Scientist: What surface does the binder cover on our target, a DUF2147 domain-containing protein from Bacteroidota?

Colleague: A patch of strands and adjoining loops, mixing hydrophobic and charged side chains. All structures and outcomes here are computed rather than measured.

Scientist: The target sequence is: MKKLVFFACILCLCTSFRYKADDSIVGTWINSKGQVHLQIYKQDNKYYGKIIWLQSPNQPNGMPKVDKNNPDHSLRTQPIIGLVILRDFTYRDEEWTSGRIYDPESGKVYRGIMKMPDDATLNMRGYIGISLLGRTETWKRVTK

The starting 64-residue minibinder is: DLDEEFDAFIASLDEEKRERIRAYARKLGLSEADAIPKMRVIWKDMAQNGLGSFFGSTIPPPPQ

Predicted starting complex, target first:
Amino acid sequence: MKKLVFFACILCLCTSFRYKADDSIVGTWINSKGQVHLQIYKQDNKYYGKIIWLQSPNQPNGMPKVDKNNPDHSLRTQPIIGLVILRDFTYRDEEWTSGRIYDPESGKVYRGIMKMPDDATLNMRGYIGISLLGRTETWKRVTK
Amino acid sequence: DLDEEFDAFIASLDEEKRERIRAYARKLGLSEADAIPKMRVIWKDMAQNGLGSFFGSTIPPPPQ
Repeated sequence: MKKLVFFACILCLCTSFRYKADDSIVGTWINSKGQVHLQIYKQDNKYYGKIIWLQSPNQPNGMPKVDKNNPDHSLRTQPIIGLVILRDFTYRDEEWTSGRIYDPESGKVYRGIMKMPDDATLNMRGYIGISLLGRTETWKRVTK
Repeated sequence: DLDEEFDAFIASLDEEKRERIRAYARKLGLSEADAIPKMRVIWKDMAQNGLGSFFGSTIPPPPQ
């Protein structure tokens, strides 16, 4: 009985550490130029990201920026703030992979890979075809 | 010069990465020689615009 309780405590600690590792991406991130806050969250065991803040949230005419280049014309009036641009990422082998990145400025969708070299840094790679054909953007964690 | 950077990128690839390019070309139904120009266009667009200007990059050029 004592040995069983001891093993259960060890297993609990190990599983907690692993859950923290894969959920470490959750939080708010700012791009290198300080223009966008992206909120990354987990839903149904997948990771998503939505734009929650823009340094310049309005068009010159004072109206909010919208997803004007979306290939689906019915979506072109939706606001940029609140837009989910990271979808369906799964955690595997210390990376968040198999997801998609939508760029509202071009209306293009990229395949995505994200890595965290440390707790405050997110490297987000978008690519077309194979991961060799891509670029990596660095985001920093926003601390409260 | 982005064309020089792309040529250096291609020249720097080891055999494993070269095979990945060949597999990609086969998936597209292209020879490697015909796939390289398409990869150059993608590479240059990504280099100029990152993941698009919304992520702090410059506004991308119009599509060709």

What happens with R20M and I21N in the binder's second helix?

Colleague: Arg20 hydrogen-bonds to target Ser131 and rests against Leu132, while Ile21 grazes target Ile130 and Leu132. The variant ranks lower than the start. It has no reliable pose, so contacts cannot say which change is responsible.

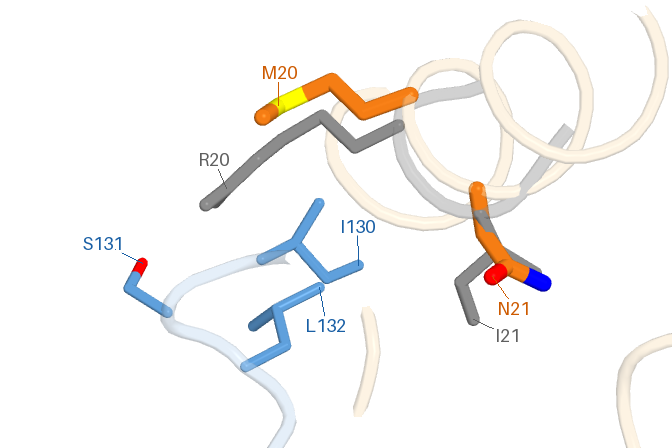
R20M and I21N overlaid on the earlier pose near target Ile130, Ser131 and Leu132, with old side chains gray, new ones orange and target residues blue. Each close-up shows one of several predicted models, with close polar atoms joined by dashes; the text follows the consensus of the predictions, so the two can differ.

Scientist: And R20M alone, replacing that same arginine?

Colleague: It ranks higher and becomes the running best. Met20 keeps target Leu132, although the Ser131 hydrogen bond goes, as does binder Phe55's backbone bond to target Asn31. Nonpolar contact probably suits this loop, and the comparison implicates the polar I21N in the previous result.

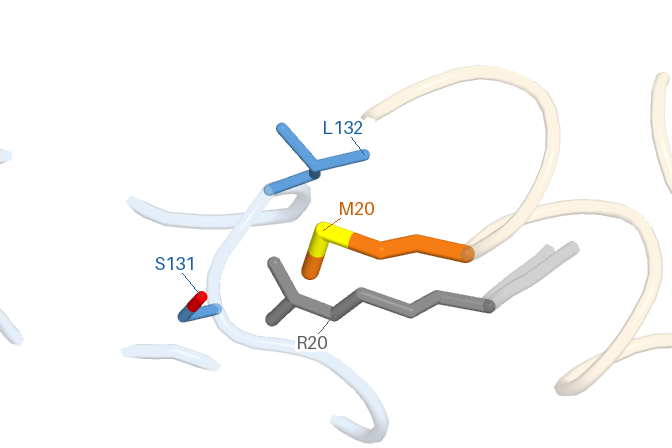
R20M beside target Ser131 and Leu132.

Scientist: What about adding K17L and F54Y?

Colleague: Lys17, in helix 2, lies against target Leu132; Phe54, in the binder's loop, meets target Ile51 and Pro104. This is a poorer predicted binder. Its placement is uncertain, and neither change can be singled out.

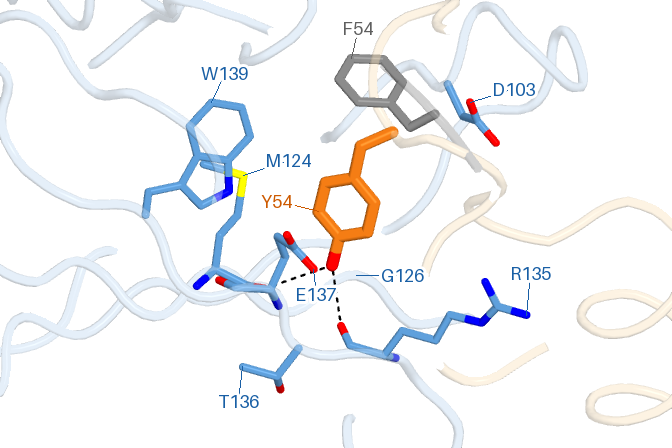
F54Y with target Asp103, Met124, Glu137 and Trp139.

Scientist: M46H with S57H?

Colleague: Met46, in helix 3, contacts target Tyr110, Ile128 and Gly134 and makes a backbone hydrogen bond to Arg135. The binder's loop residue Ser57 has no steady partner. The pair ranks worse, with no dependable pose. Histidine may be too polar for methionine's niche, though that change isn't isolated.

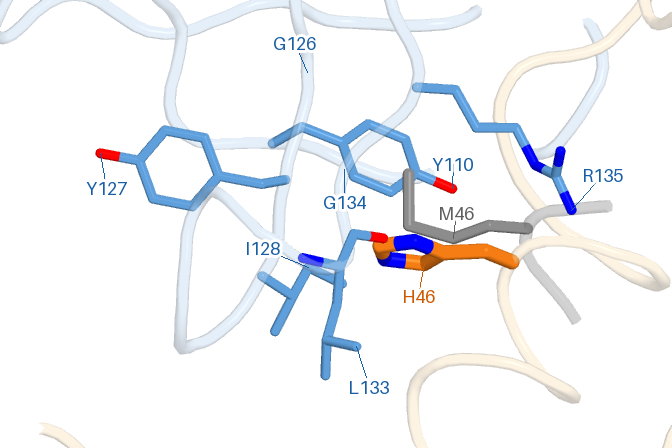
M46H among target Tyr110, Ile128, Gly134 and Arg135.

Scientist: How about Y24T and S57Q?

Colleague: Tyr24, in helix 2, covers target Gly129, Ile130 and Leu133, while binder Ser57 is unengaged. The variant is predicted to bind far more weakly. No clear pose emerges; losing the ring's broad cover is one plausible cause.

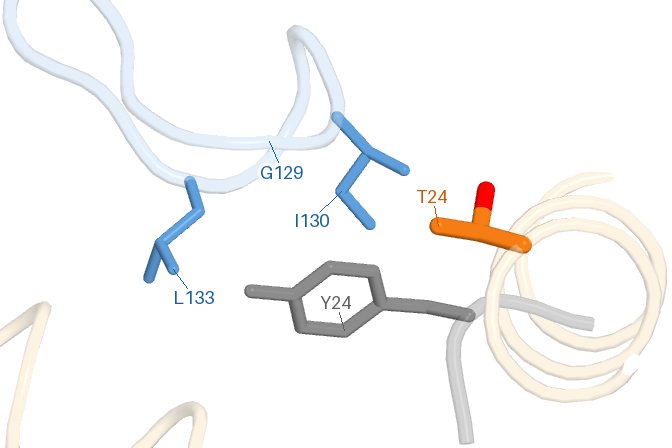
Y24T near target Gly129, Ile130 and Leu133.

Scientist: What does F54L do?

Colleague: It replaces the ring touching target Ile51 and Pro104. The change is expected to enhance affinity and joins R20M in the running best. The leucine retains only Pro104, so the contacts don't explain the gain.

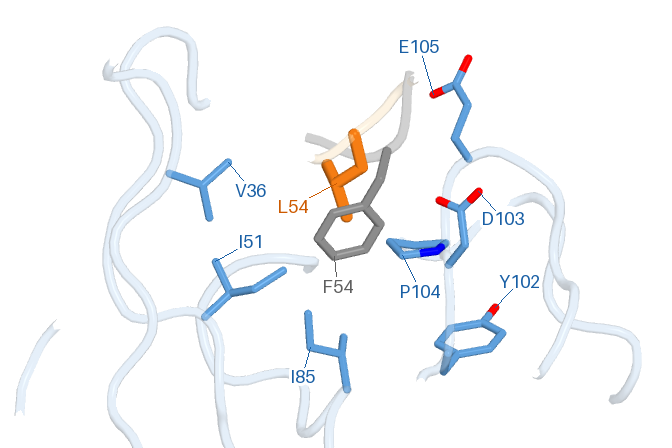
F54L with target Ile51, Asp103, Pro104 and Glu105.

Scientist: And Y24R with A47Q?

Colleague: Tyr24 still spans target Gly129, Ile130 and Leu133, and Ala47, in the binder's third helix, brushes target Arg135. This ranks far lower and cannot be placed reliably. As with threonine, losing the aromatic ring may matter, but both variants carry a second change.

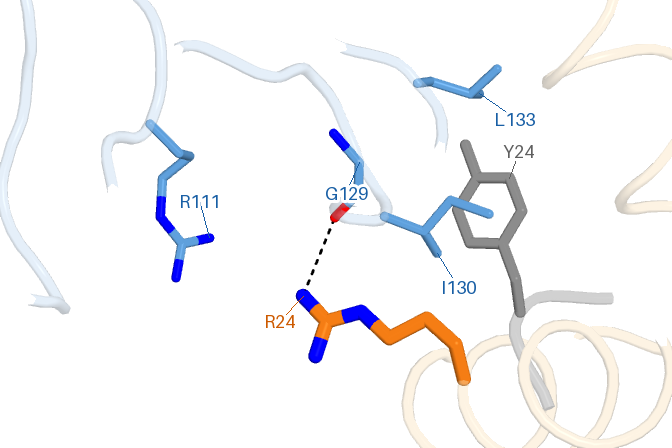
Y24R with target Arg111, Gly129, Ile130 and Leu133.

Scientist: What about P61K, in the binder's tail?

Colleague: Pro61 only skims target Arg135. The variant ranks worse. Lys61 finds no lasting partner, the pose shifts, and binder Phe55 loses target Ile85. Proline's stiffness may help position the tail.

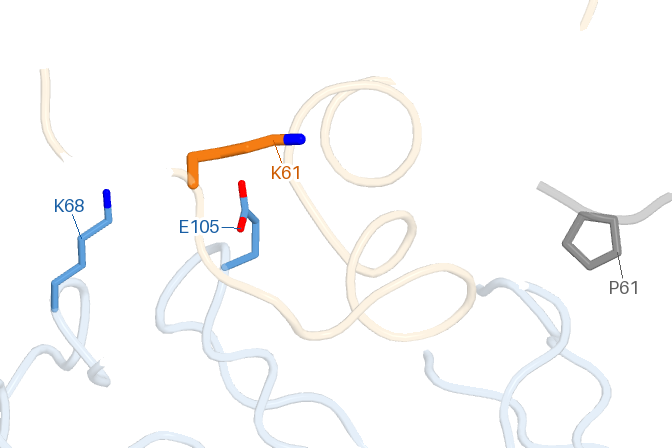
P61K near target Lys68 and Glu105, with the old binder overlaid on the new pose.

Scientist: And L54V?

Colleague: The binder's Leu54 sits against target Pro104. Valine is expected to reduce affinity. It touches target Asp103, Pro104 and Glu105, so more neighbours needn't mean a better fit. Its short, beta-branched shape may suit this loop less well.

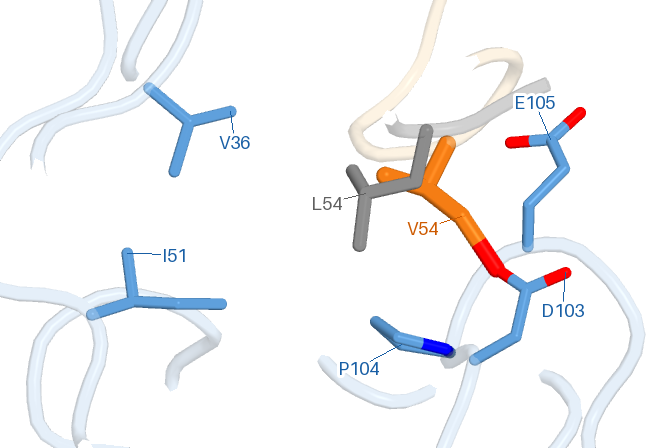
L54V beside target Asp103, Pro104 and Glu105.

Scientist: What happens with F9E and K17R?

Colleague: Phe9, in helix 1, and Lys17 both lean on target Leu132. The result is a much poorer predicted binder, without a trustworthy pose. Putting a carboxylate beside that leucine could be costly, although the arginine may contribute.

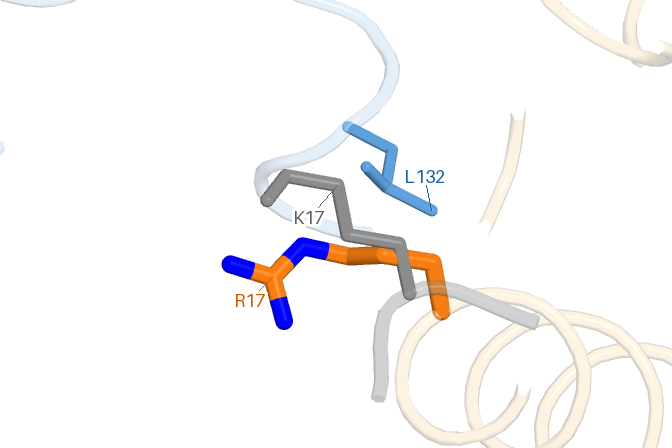
K17R with target Leu132.

Scientist: G50P, in the binder's loop?

Colleague: Gly50 lightly touches target Asp103 and Tyr110. Proline ranks lower. It grazes just Asp103, and binder Tyr24 loses target Leu133. The loop may need a backbone shape that proline cannot adopt.

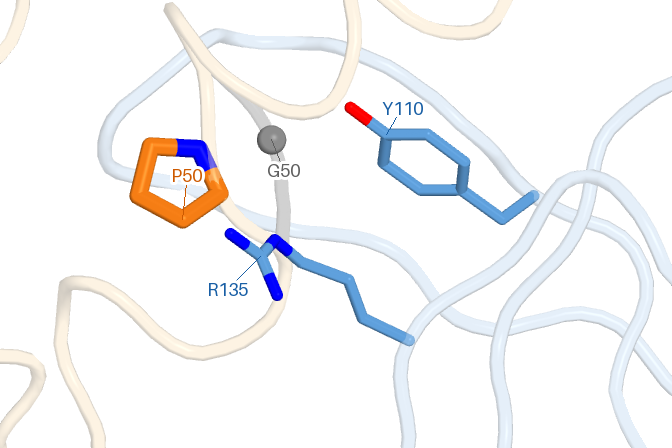
G50P near target Tyr110 and Arg135.

Scientist: What about L54F together with T58I?

Colleague: Binder Leu54 contacts target Pro104, and Thr58, further along the loop, just reaches target Arg135. The pair is predicted to bind more weakly. Yet Phe54 regains target Ile51, Ile58 meets target Arg135 and Glu137, and binder Leu51 gains target Tyr110. Those contacts don't explain the drop, though it agrees with the earlier preference for leucine over phenylalanine.

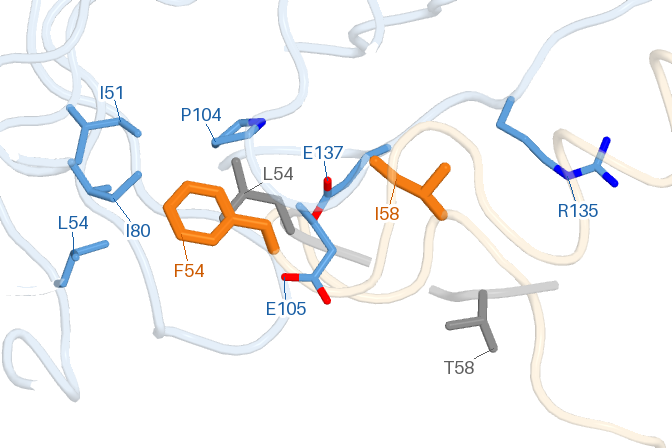
L54F and T58I with target Ile51, Pro104, Arg135 and Glu137.

Scientist: And Y24W with L54Y?

Colleague: Tyr24 lies over target Gly129, Ile130 and Leu133, and binder Leu54 against target Pro104. This is a better predicted binder, and both changes enter the running best. Trp24 covers target Gly129 and Ile130. Tyr54 makes a backbone hydrogen bond to target Asn31 and nestles among the target's Leu54, Ile80, Pro104 and Glu105. Binder Ser53 gains a backbone bond to target Glu105, while binder Leu51 and Phe55 pick up target Tyr110 and Ile101, respectively. The larger rings may seat the binder more snugly, but neither earns separate credit, and tyrosine at 54 ranks lower when paired with K17L.

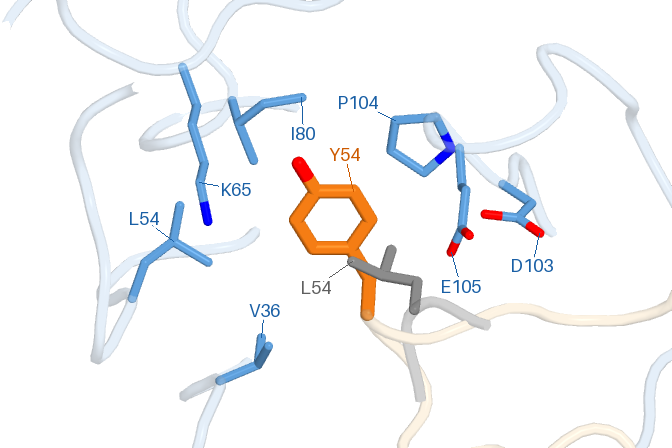
L54Y among the target's Leu54, Ile80, Pro104 and Glu105.

Scientist: What do A47M and Q48E do in helix 3?

Colleague: Ala47 hardly reaches target Arg135, and binder Gln48 has no steady partner. The variant ranks better, so both are carried forward. Met47 lies against Arg135, while Glu48 stays unengaged. Binder Met46, Leu51 and Phe55 gain target Tyr127, Gly126 and Tyr102, respectively, though some contacts go, including binder Gly52's backbone bond to target Asp103. Methionine against arginine's hydrocarbon stem is a plausible benefit, but the added negative charge could also matter.

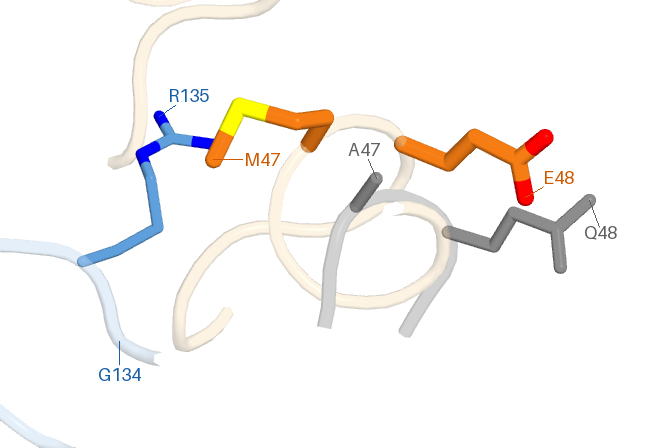
A47M and Q48E near target Gly134 and Arg135.

Scientist: Y54A with S57D?

Colleague: Tyr54 has its backbone bond to target Asn31 and its contacts around Pro104. Binder Ser57 now makes a backbone hydrogen bond to target Lys33 and a hydrogen bond to Glu137. The pair is expected to reduce affinity greatly. Ala54 keeps only target Glu105, Asp57 merely brushes target Lys33, and binder Ser53 loses its bonds to Glu105. Lost bulk and repulsion between aspartate and target Glu137 are both possible causes.

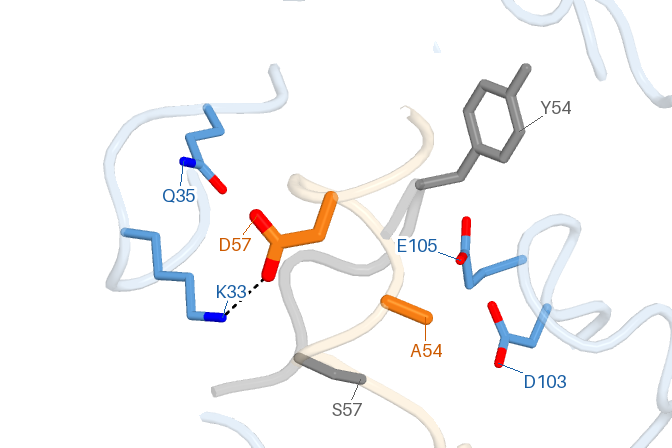
Y54A and S57D near target Lys33 and Glu105, with the old binder overlaid on the new pose.

Scientist: What about F55V in the same loop?

Colleague: Phe55 sits among target Ile85, Ile101, Tyr102, Asp103, Met124 and Trp139. Valine ranks far worse. It keeps Ile101 and Asp103 and makes a backbone bond to Trp139, but loses the rest, and binder Met46 loses target Tyr127 and Ile128. Valine is probably too small for this largely hydrophobic pocket.

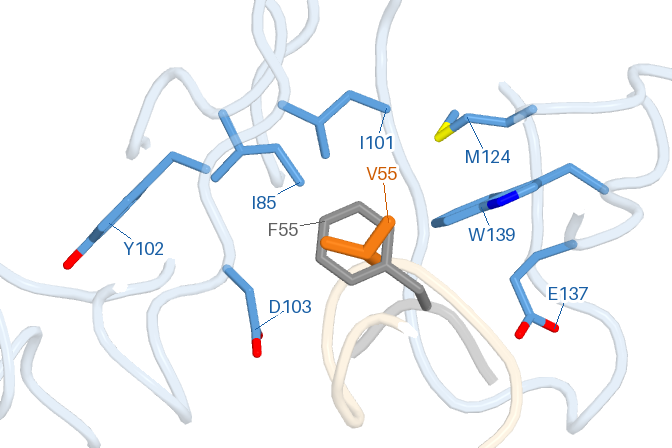
F55V among target Ile85, Ile101, Met124 and Trp139.

Scientist: And next door, G56Y?

Colleague: Gly56 forms a backbone hydrogen bond to target Ser32. The variant is predicted to bind much more weakly. Tyr56 loses that bond and only skims target Asn31 and Glu137, while binder Met46 loses its backbone bond to target Arg135. A bulky side chain likely disturbs how the loop settles.

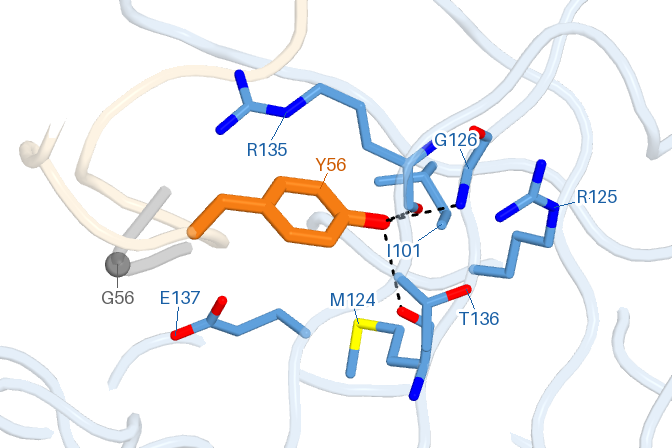
G56Y with target Ile101, Met124, Arg135 and Glu137.

Scientist: What about G56H with P61W?

Colleague: Gly56 has that bond to target Ser32, and binder Pro61 now rests on target Arg135. This ranks far lower. His56 has no stable contact. Trp61 lands on another patch, hydrogen-bonding to target Asn70 and Val84 and touching residues including Ile85, Arg87 and Tyr102, while binder Tyr54 loses target Asn31 and Glu105. The new contacts seem to come at the expense of the loop's fit, and either change could be responsible.

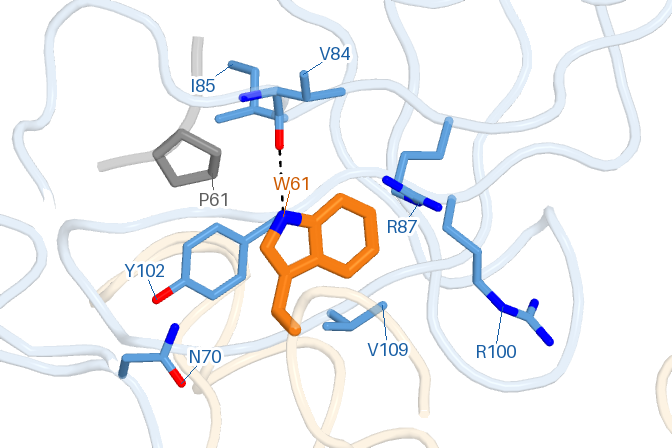
P61W near target Asn70, Val84, Arg87 and Tyr102, with the old binder overlaid on the new pose.

Scientist: And I42V, in helix 3?

Colleague: Ile42 presses against target Ile128 and Leu133. Valine makes a poorer predicted binder. It keeps both partners, but binder Trp24 loses target Gly129, and binder Met46 loses target Tyr127 and its backbone bond to Arg135. Although other contacts appear, the missing methyl group may alter how the helix sits.

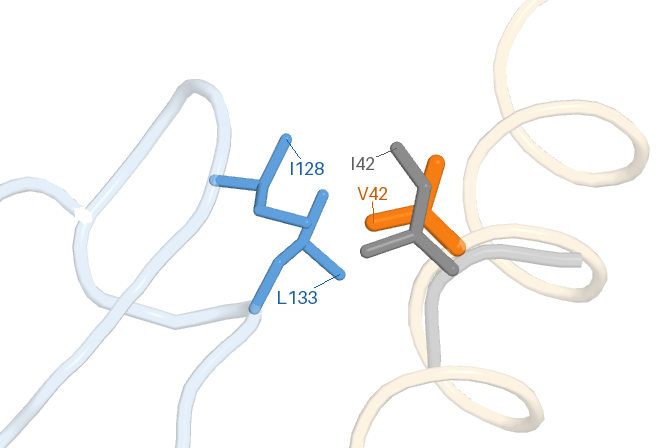
I42V beside target Ile128 and Leu133.

Scientist: Which design is best overall?

Colleague: The one carrying R20M, Y24W, A47M, Q48E and F54Y relative to the start. It ranks far higher than the starting design, and its interface is predicted with confidence.

Its sequence is: DLDEEFDAFIASLDEEKREMIRAWARKLGLSEADAIPKMRVIWKDMMENGLGSYFGSTIPPPPQ

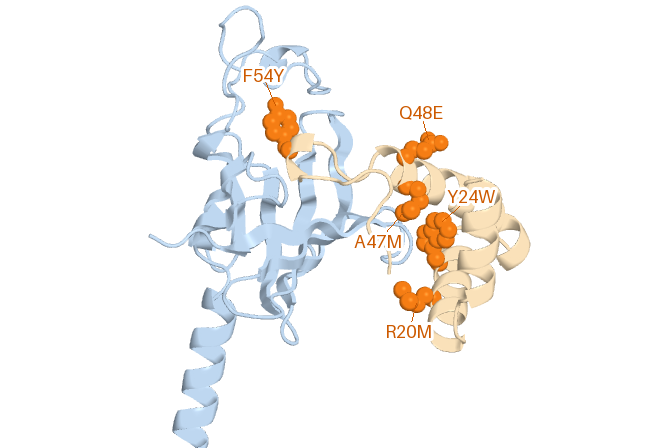
The final complex, with the target pale blue, the binder pale orange and side chains that differ from the start as orange spheres.

Scientist: So what does this target want from a binder?

Colleague: The predictions favor hydrophobic cover for the target loop from Ile128 to Leu133: methionine at binder position 20, isoleucine at 21 and 42, and probably a large aromatic at 24. Along helix 3, binder Met46 lies by target Tyr110, Met47 rests on target Arg135, and Asp45 forms a salt bridge with target Lys108, though no variant probes that pair.

In the binder's loop, they favor phenylalanine at 55 for the pocket around target Ile101 and Trp139, with binder Leu51 covering nearby strands. Position 54 takes leucine or, alongside Trp24, tyrosine, and binder Ser53 and Ser57 supply hydrogen bonds to target Glu105 and Glu137. Glycine at 50 and 56 and proline at 61 appear worth keeping. The predictions argue against shrinking binder Ile42 or Phe55, swapping nonpolar contacts for polar ones, and stiffening or crowding the loop at its glycines.